Recognition of an 8-oxo-dGTP diphosphatase by a helical minibinder

The surface covered by the binder on this Flavobacteriaceae 8-oxo-dGTP diphosphatase is a mixed one. Strands and a neighboring loop expose aliphatic and aromatic side chains, a helix presents a cluster of glutamates, and further loops carry both positive and negative charges.

The target sequence is: MINVVCGIIYKGDRIFIARRKAGKSMAGKWEFPGGKVERGESEEMALKRELLEELGMLVTVKNKLGSNVHAYKDFKINLVAYKCDFVNASFKLTDHDRFEWVTPKELLNYDLTAADIPLVELFV

The starting binder, of 68 residues, is: MSEAEEYVEALEDVVWYIRKGDDEDREDILQMAENYLRRYGGEMDPELRERLEKIIDELEEEYERRHQ

Backbone model:
Amino acid sequence: MINVVCGIIYKGDRIFIARRKAGKSMAGKWEFPGGKVERGESEEMALKRELLEELGMLVTVKNKLGSNVHAYKDFKINLVAYKCDFVNASFKLTDHDRFEWVTPKELLNYDLTAADIPLVELFV
Amino acid sequence: MSEAEEYVEALEDVVWYIRKGDDEDREDILQMAENYLRRYGGEMDPELRERLEKIIDELEEEYERRHQ
């Protein structure tokens, strides 16, 4: 089981999304940023660490919105979403090449990863 | 979407999520991808097979970087 946490990060009524850098195996897909929960970390600690590392971003982590377990032939992914309030960011991007602040209605206009699409239902 | 397409998409996401993680996670995913290619590669859509091979190549290149 691979445990992944992501943030649904609000600034006012808009939500933060970021586009993964194009790479060999990676499509330039949009995502709610976050990352893998490492051993010895809480979900909140992992989320704060990942946002700082990836975006230079600080947030207030609020409530858990939900999770989805995606089971495949030989592994599982548990993706957990947290509501967050934006505090500030340097936007020093390490893994993304673009970001946007969008309304919930606008989210469906973006090419979100397959894993993130079901998360939209948790707050729209 | 076919079962094979869903599996390859999931591997692409997993590789992204573990990109900064330890070698054990990458080695596990590499072995899974290689096993899948060996079992089903001959029957896969060529474009999808190419995506799977790309995942394997990326994981092997990262292993070489970390152990050199």
């Amino acid at each position: 089981m691979i445990n992944v946490v992501c943030g649904i990060i609000y600034k006012g009524d808009r939500i933060f999304i970021a586009r993964r850098k194009a790479g060999k195996s990676m499509a330039g897909k949009w995502e709610f940023p976050g990352g893998k929960v490492e051993r010895g970390e809480s979900e909140e600690m992992a989320l704060k660490r990942e946002l700082l590392e990836e975006l230079g971003m600080l947030v207030t982590v609020k409530n858990k919105l939900g999770s989805n377990v995606h089971a495949y032939k030989d592994f599982k992914i548990n993706l957990v979403a947290y509501k967050c309030d934006f505090v500030n960011a340097s936007f020093k991007l390490t893994d993304h090449d673009r970001f946007e602040w969008v309304t919930p209605k606008e989210l469906l206009n973006y090419d979100l990863t397959a894993a993130d699409i079901p998360l939209v239902e948790l707050f729209v | 979407m076919s079962e094979a397409e869903e599996y390859v998409e999931a591997l692409e996401d997993v590789v992204w999520y573990i990109r900064k993680g330890d070698d054990e996670d990458r080695e596990d995913i590499l072995q899974m991808a290689e096993n899948y290619l060996r079992r089903y590669g001959g029957e896969m859509d060529p474009e999808l097979r190419e995506r799977l091979e790309k995942i394997i190549d990326e994981l092997e290149e990262e292993y070489e970087r970390r152990h050199q």

All structures and outcomes here are computed predictions, not measurements.

In the starting model, the binder's first helix runs from target Y72 and F75, past target I2, V4 and I77, to target R20 and H96. The following loop faces acidic residues, the second helix meets target K73 to F75, and the third reaches target K24 and S25. Each mutant is made from the current lead, the best design so far, which is initially the starting binder.

The replacement D22R reverses the charge of a binder loop residue that forms a salt bridge with target R39. Compared with the current lead, it is predicted to preserve affinity. The arginine finds no stable partner, so the original bridge probably contributes little, as is common for ion pairs open to water. The lead is unchanged.

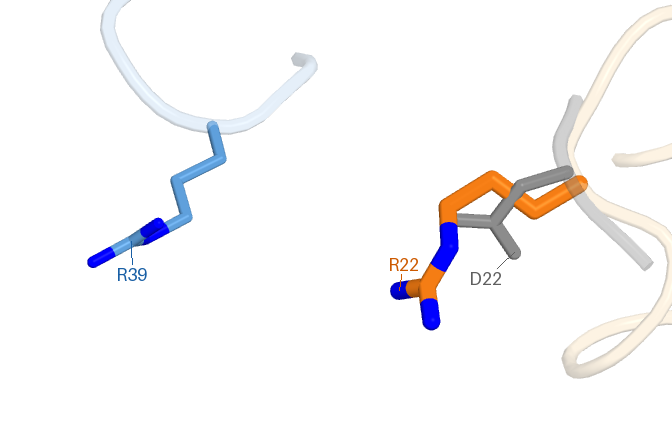
D22R beside target R39, with the old side chain gray, the new one orange and target residues blue, as in all the close-ups. Dashes in these pictures mark polar contacts in a single prediction; the text counts only contacts that most of the models share.

Y7F/E12K/Y40F removes two hydroxyl groups and reverses a charge. In the binder's first helix, Y7 packs against target Y72, D74 and F75 and hydrogen-bonds to D74, while E12 grazes target S25 and M26. In its second helix, Y40 lies against target K73 and hydrogen-bonds to it. According to the prediction, this mutant binds worse than the current lead. Binder F7 retains only target Y72, F40 loses its hold, and K12 remains marginal. The missing hydroxyls are a plausible cause, though the three replacements cannot be separated.

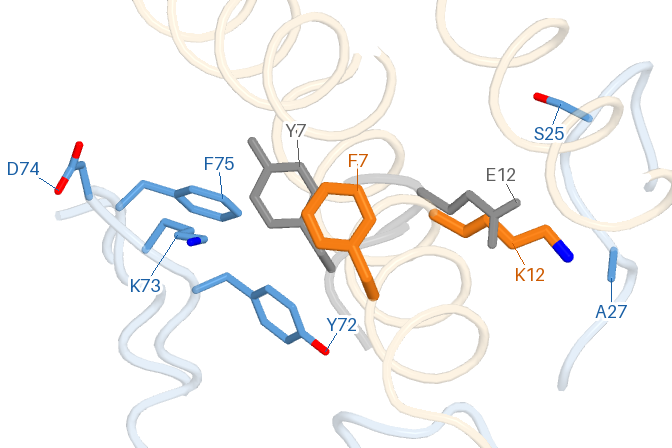
The Y7F and E12K replacements, with target S25, A27 and Y72 to F75.

Y7W, made alone, enlarges the binder ring that rests on target Y72, D74 and F75. With this replacement, the binder is expected to bind less strongly. Tryptophan still hydrogen-bonds to target D74 but gives up the packing. The site appears to call for a ring of the right shape, for which a hydrogen bond alone does not compensate.

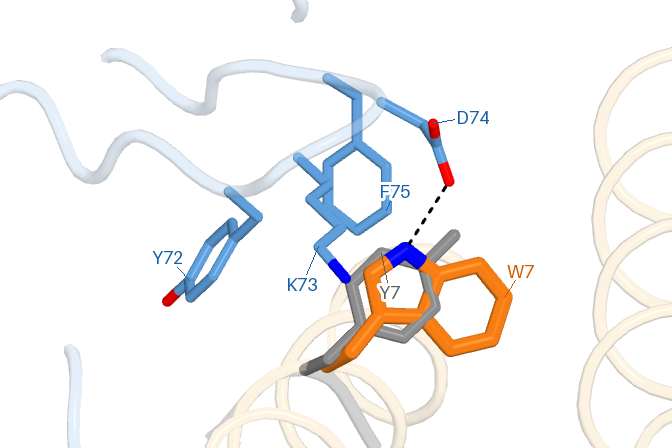
Y7W against target Y72, K73, D74 and F75.

W16T puts a small polar residue in place of the binder's first-helix tryptophan, which contacts target R20, M26, D95 and H96 and hydrogen-bonds to target E31. The mutant is predicted to underperform the current lead by a wide margin. No reliable bound arrangement emerges, so its contacts cannot be described. The indole is probably an anchor, combining a broad face with a hydrogen-bond donor at a reach that threonine cannot match.

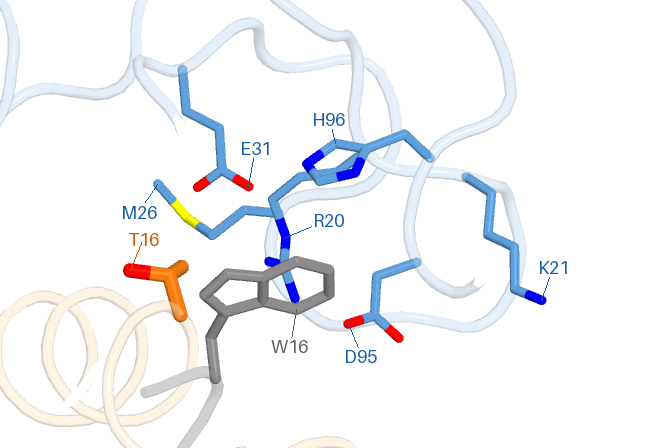
W16T at the site formed by target R20, K21, M26, E31, D95 and H96.

V15M lengthens the adjacent binder residue, which has no persistent contact with the target. In the models, this mutant seems to bind about as strongly as the current lead. The methionine reaches target M26, and binder Y17 gains a hydrogen bond to target R20. These additions apparently yield little net benefit, and the replacement is not kept.

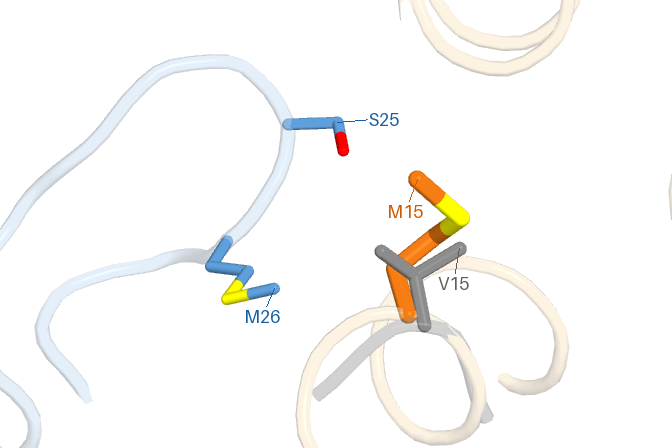
V15M near target S25 and M26.

Y7Q/M32R/R39Y alters the binder's contact with target Y72, D74 and F75 through Y7, along with two second-helix residues: M32, which rests on target D74 and F75, and binder R39, which has no steady partner. The combination is predicted to reduce affinity relative to the current lead. Binder Q7 only brushes target Y72 and F75. Binder R32 stays on target F75 and hydrogen-bonds to the D74 backbone, while Y39 remains unengaged. Lost packing at binder position 7 would fit both earlier mutants there, although the other replacements may share the cost.

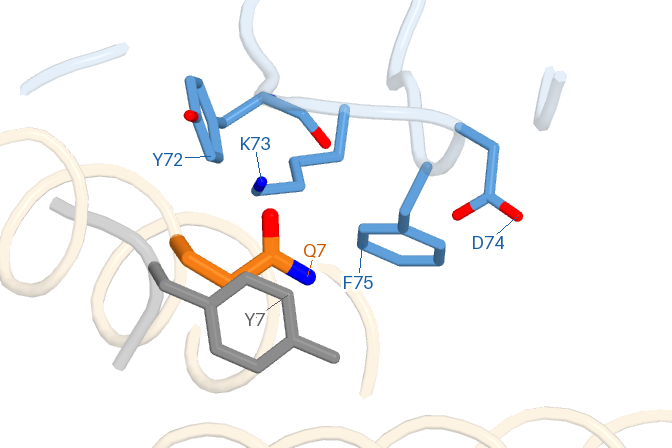
The Y7Q replacement, with target Y72 to F75.

E58L replaces a glutamate in the binder's third helix that hydrogen-bonds to the side chain and backbone of target S25. The prediction has this mutant binding worse than the current lead. Leucine makes no lasting target contact. The penalty may come from losing the hydrogen bonds in this setting, or from introducing a hydrophobic side chain with nothing on the target to cover it.

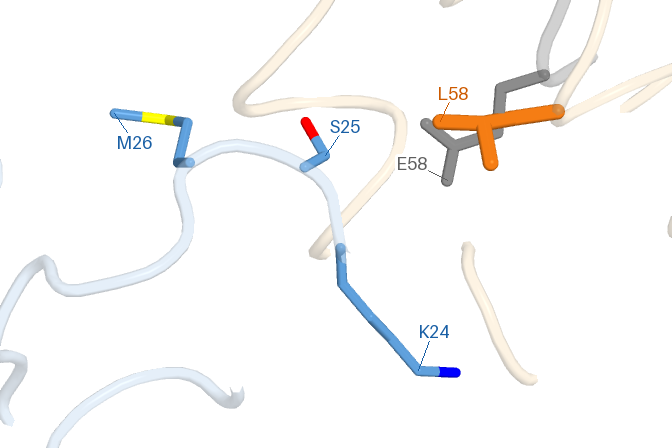
E58L opposite target K24, S25 and M26.

R19S shortens a binder loop residue that forms salt bridges with target E54 and D95 and also lies against D95. So altered, the binder is expected to bind less strongly. Serine merely skims target K24, and binder E61 loses its salt bridge to that lysine. Some new packing along the first helix evidently fails to make up for removing a positive charge from between two carboxylates.

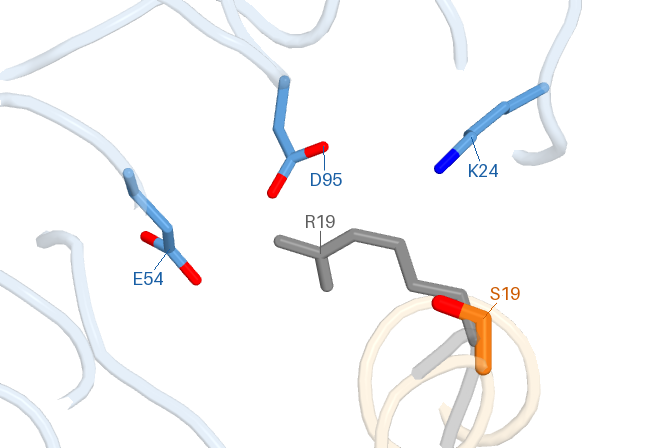
R19S with target K24, E54 and D95.

E12Q neutralizes the first-helix residue of the binder that lightly touches target S25 and M26. The mutant is predicted to match the current lead. Glutamine hydrogen-bonds to the backbone of target S25, but such a bond may simply replace one to water. The starting binder remains the lead.

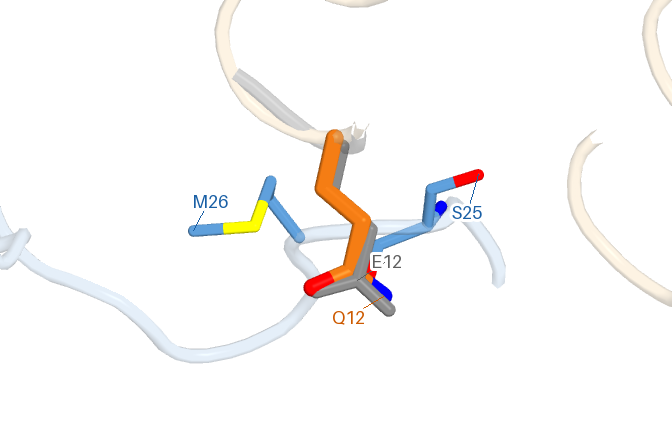
E12Q beside target S25 and M26.

A10G removes a methyl group from the binder's first helix where it meets target Y72 and F75. This mutant appears, by prediction, to bind more strongly than the current lead. Glycine itself makes only faint contact with target Y72, F75 and I77, but binder Y7 now packs against target K73 and binder Y17 against target I77. Both contacts have also appeared in mutants that fared worse, so they do not fully explain the gain. Although glycine usually destabilizes a helix, here it may let the helix settle more comfortably against the target's rings. A10G is carried forward.

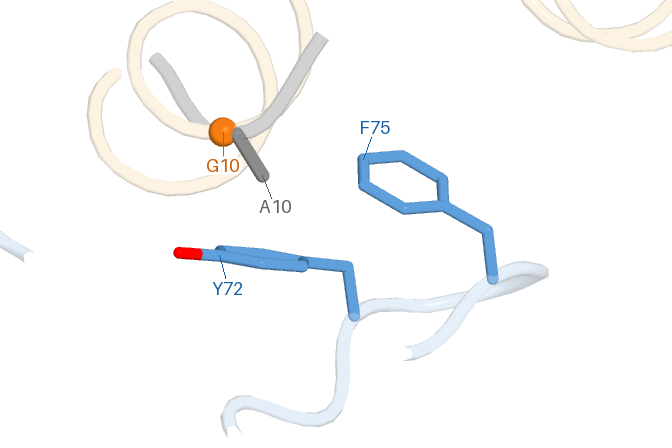
A10G facing target Y72 and F75.

R19G removes the whole binder side chain that bridges target E54 and D95. Compared with the current lead, it is predicted to lower affinity. Glycine offers the target nothing steady, and the interface shifts. Binder Y17 gains a backbone hydrogen bond with target K36 but leaves target I77, and binder D25 approaches the like charge of target E38. As with serine, the missing salt bridges are the likely cause.

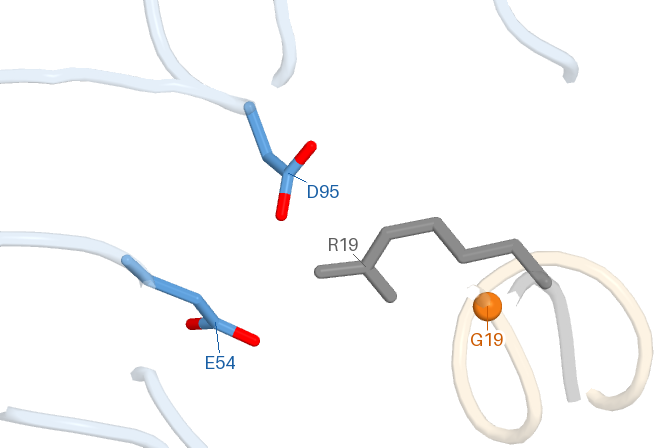
R19G with target E54 and D95.

K20L changes the next residue of the binder loop, a lysine that in the current lead pairs with target E50, E53 and E54. According to the prediction, the mutant binds worse than that lead. Leucine makes only glancing contact with target E53. A nonpolar side chain cannot complement the clustered carboxylates, which probably accounts for the decline.

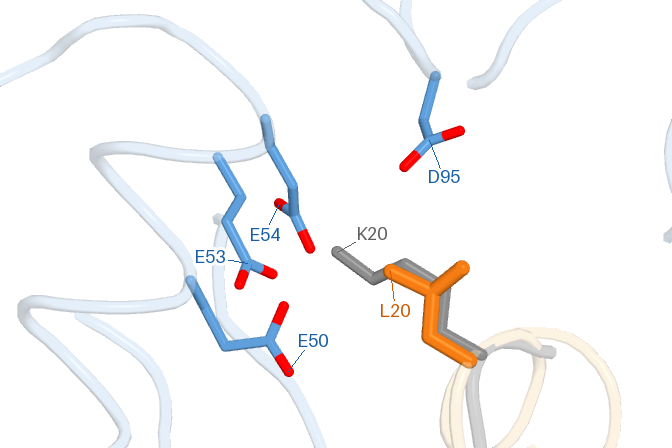
K20L at the acidic patch of target E50, E53, E54 and D95.

E6I exchanges a glutamate early in the binder's first helix, just within reach of target Y72, for a branched hydrocarbon. With this replacement, the binder is expected to bind more strongly. Isoleucine packs against the target tyrosine, while binder I29 gains contact with target F75 and binder Y17 hydrogen-bonds to target R20. The aromatic ring probably suits a nonpolar neighbor better than a carboxylate. The lead now carries E6I/A10G.

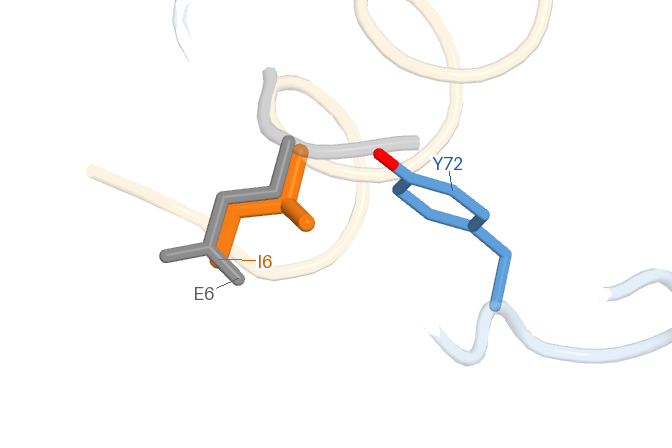
E6I beside target Y72.

V14L/I18V/E58P redistributes bulk between binder V14, a first-helix residue on target I2, F75 and I77, and binder I18, which rests on target I2. It also replaces binder E58, which here lies against target K24 and S25 and hydrogen-bonds to S25. The mutant is predicted to outbind the current lead. Binder L14 keeps the valine's partners, V18 only grazes target I2 and K36, and P58 makes no steady contact. Binder W16 gains packing with target E31, while the contacts of binder I29 with target F75 and binder E61 with target K24 disappear. Leucine may fill the hydrophobic patch better, but no replacement is isolated and the contacts do not settle the reason. All three are carried forward, so the hydrogen bonds to target S25 are evidently dispensable in this setting.

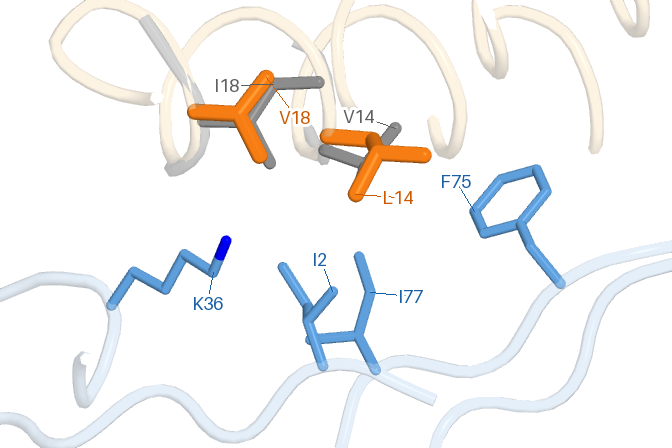
The V14L and I18V replacements, with target I2, K36, F75 and I77.

M32I/Y40E/P58E changes binder M32, which rests on target D74 and F75, and binder Y40, which rests on target K73, and returns the unengaged position 58 to glutamate. In the models, this mutant seems to bind less strongly than the current lead. Binder E58 recovers its hydrogen bonds to target S25, and binder E40 forms a salt bridge with target K73. However, binder I32 scarcely reaches the methionine's partners, binder Y36 leaves target K73, and binder R39 pairs with target D74 while nearing the positive K73. Lost second-helix packing may outweigh the added polar contacts, though no single replacement can be blamed.

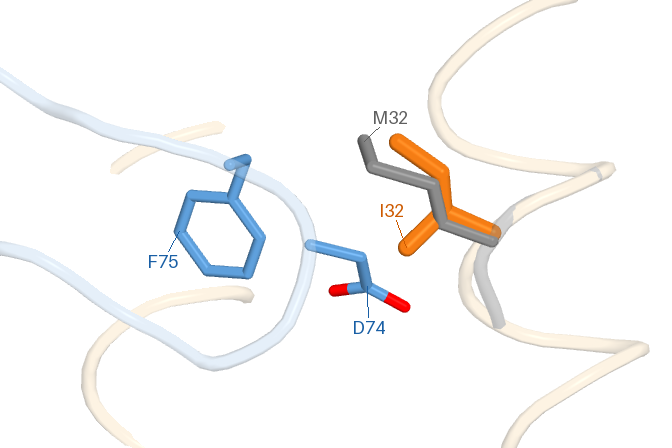
The M32I replacement, with target D74 and F75.

R19I puts a bulky nonpolar residue in place of the binder arginine paired with target E54 and D95. Relative to the current lead, it is predicted to reduce affinity sharply. Isoleucine makes no stable contact, binder K20 loses its bridges to target E50 and E53, and binder Y17 leaves target I77. Together with the serine and glycine mutants, this suggests that the site needs a long, positively charged side chain, and that bulk alone is no substitute.

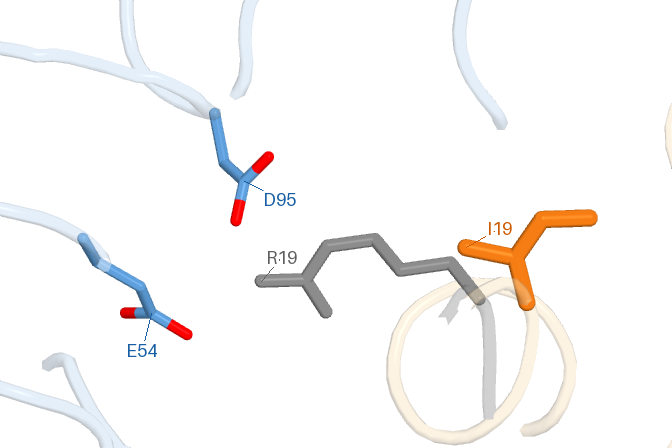
R19I with target E54 and D95.

The best design overall carries E6I/A10G/V14L/I18V/E58P. It is predicted to bind far better than the starting binder, and its interface is modelled with confidence.

Its sequence is: MSEAEIYVEGLEDLVWYVRKGDDEDREDILQMAENYLRRYGGEMDPELRERLEKIIDPLEEEYERRHQ

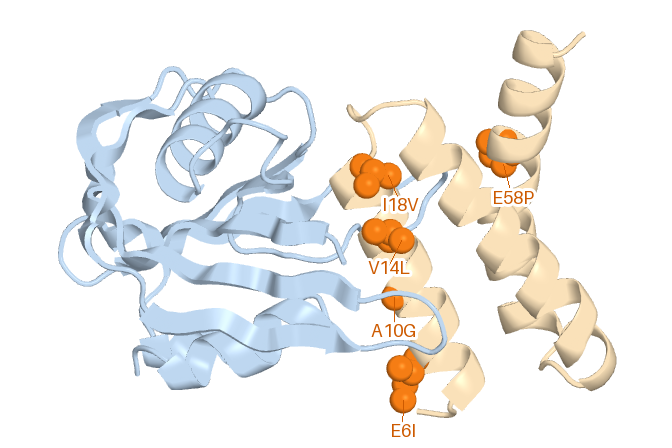
The final complex, with the target pale blue, the binder pale orange and the side chains that differ from the start as orange spheres.

The predictions favor a binder that combines an aromatic anchor, a basic loop and close nonpolar packing. The anchor is binder W16, set among target R20, E31, D95 and H96. Binder R19 and K20 supply long cationic side chains to target E50, E53, E54 and D95. The target's Y72 to F75 loop favors tyrosine at binder position 7, a nonpolar residue at 6 and glycine at 10. The best design also places binder L11 and L14 on the hydrophobic patch around target F75, with M32, Y36 and Y40 packing from the second helix, although their individual contributions are not established.

The changes to avoid are shrinking the anchor, removing either positive charge from the loop, and altering the ring at binder position 7. Polar contacts made from binder positions 12 and 22 have little predicted effect, and those from position 58 can be given up in some settings, though leucine there is unfavorable.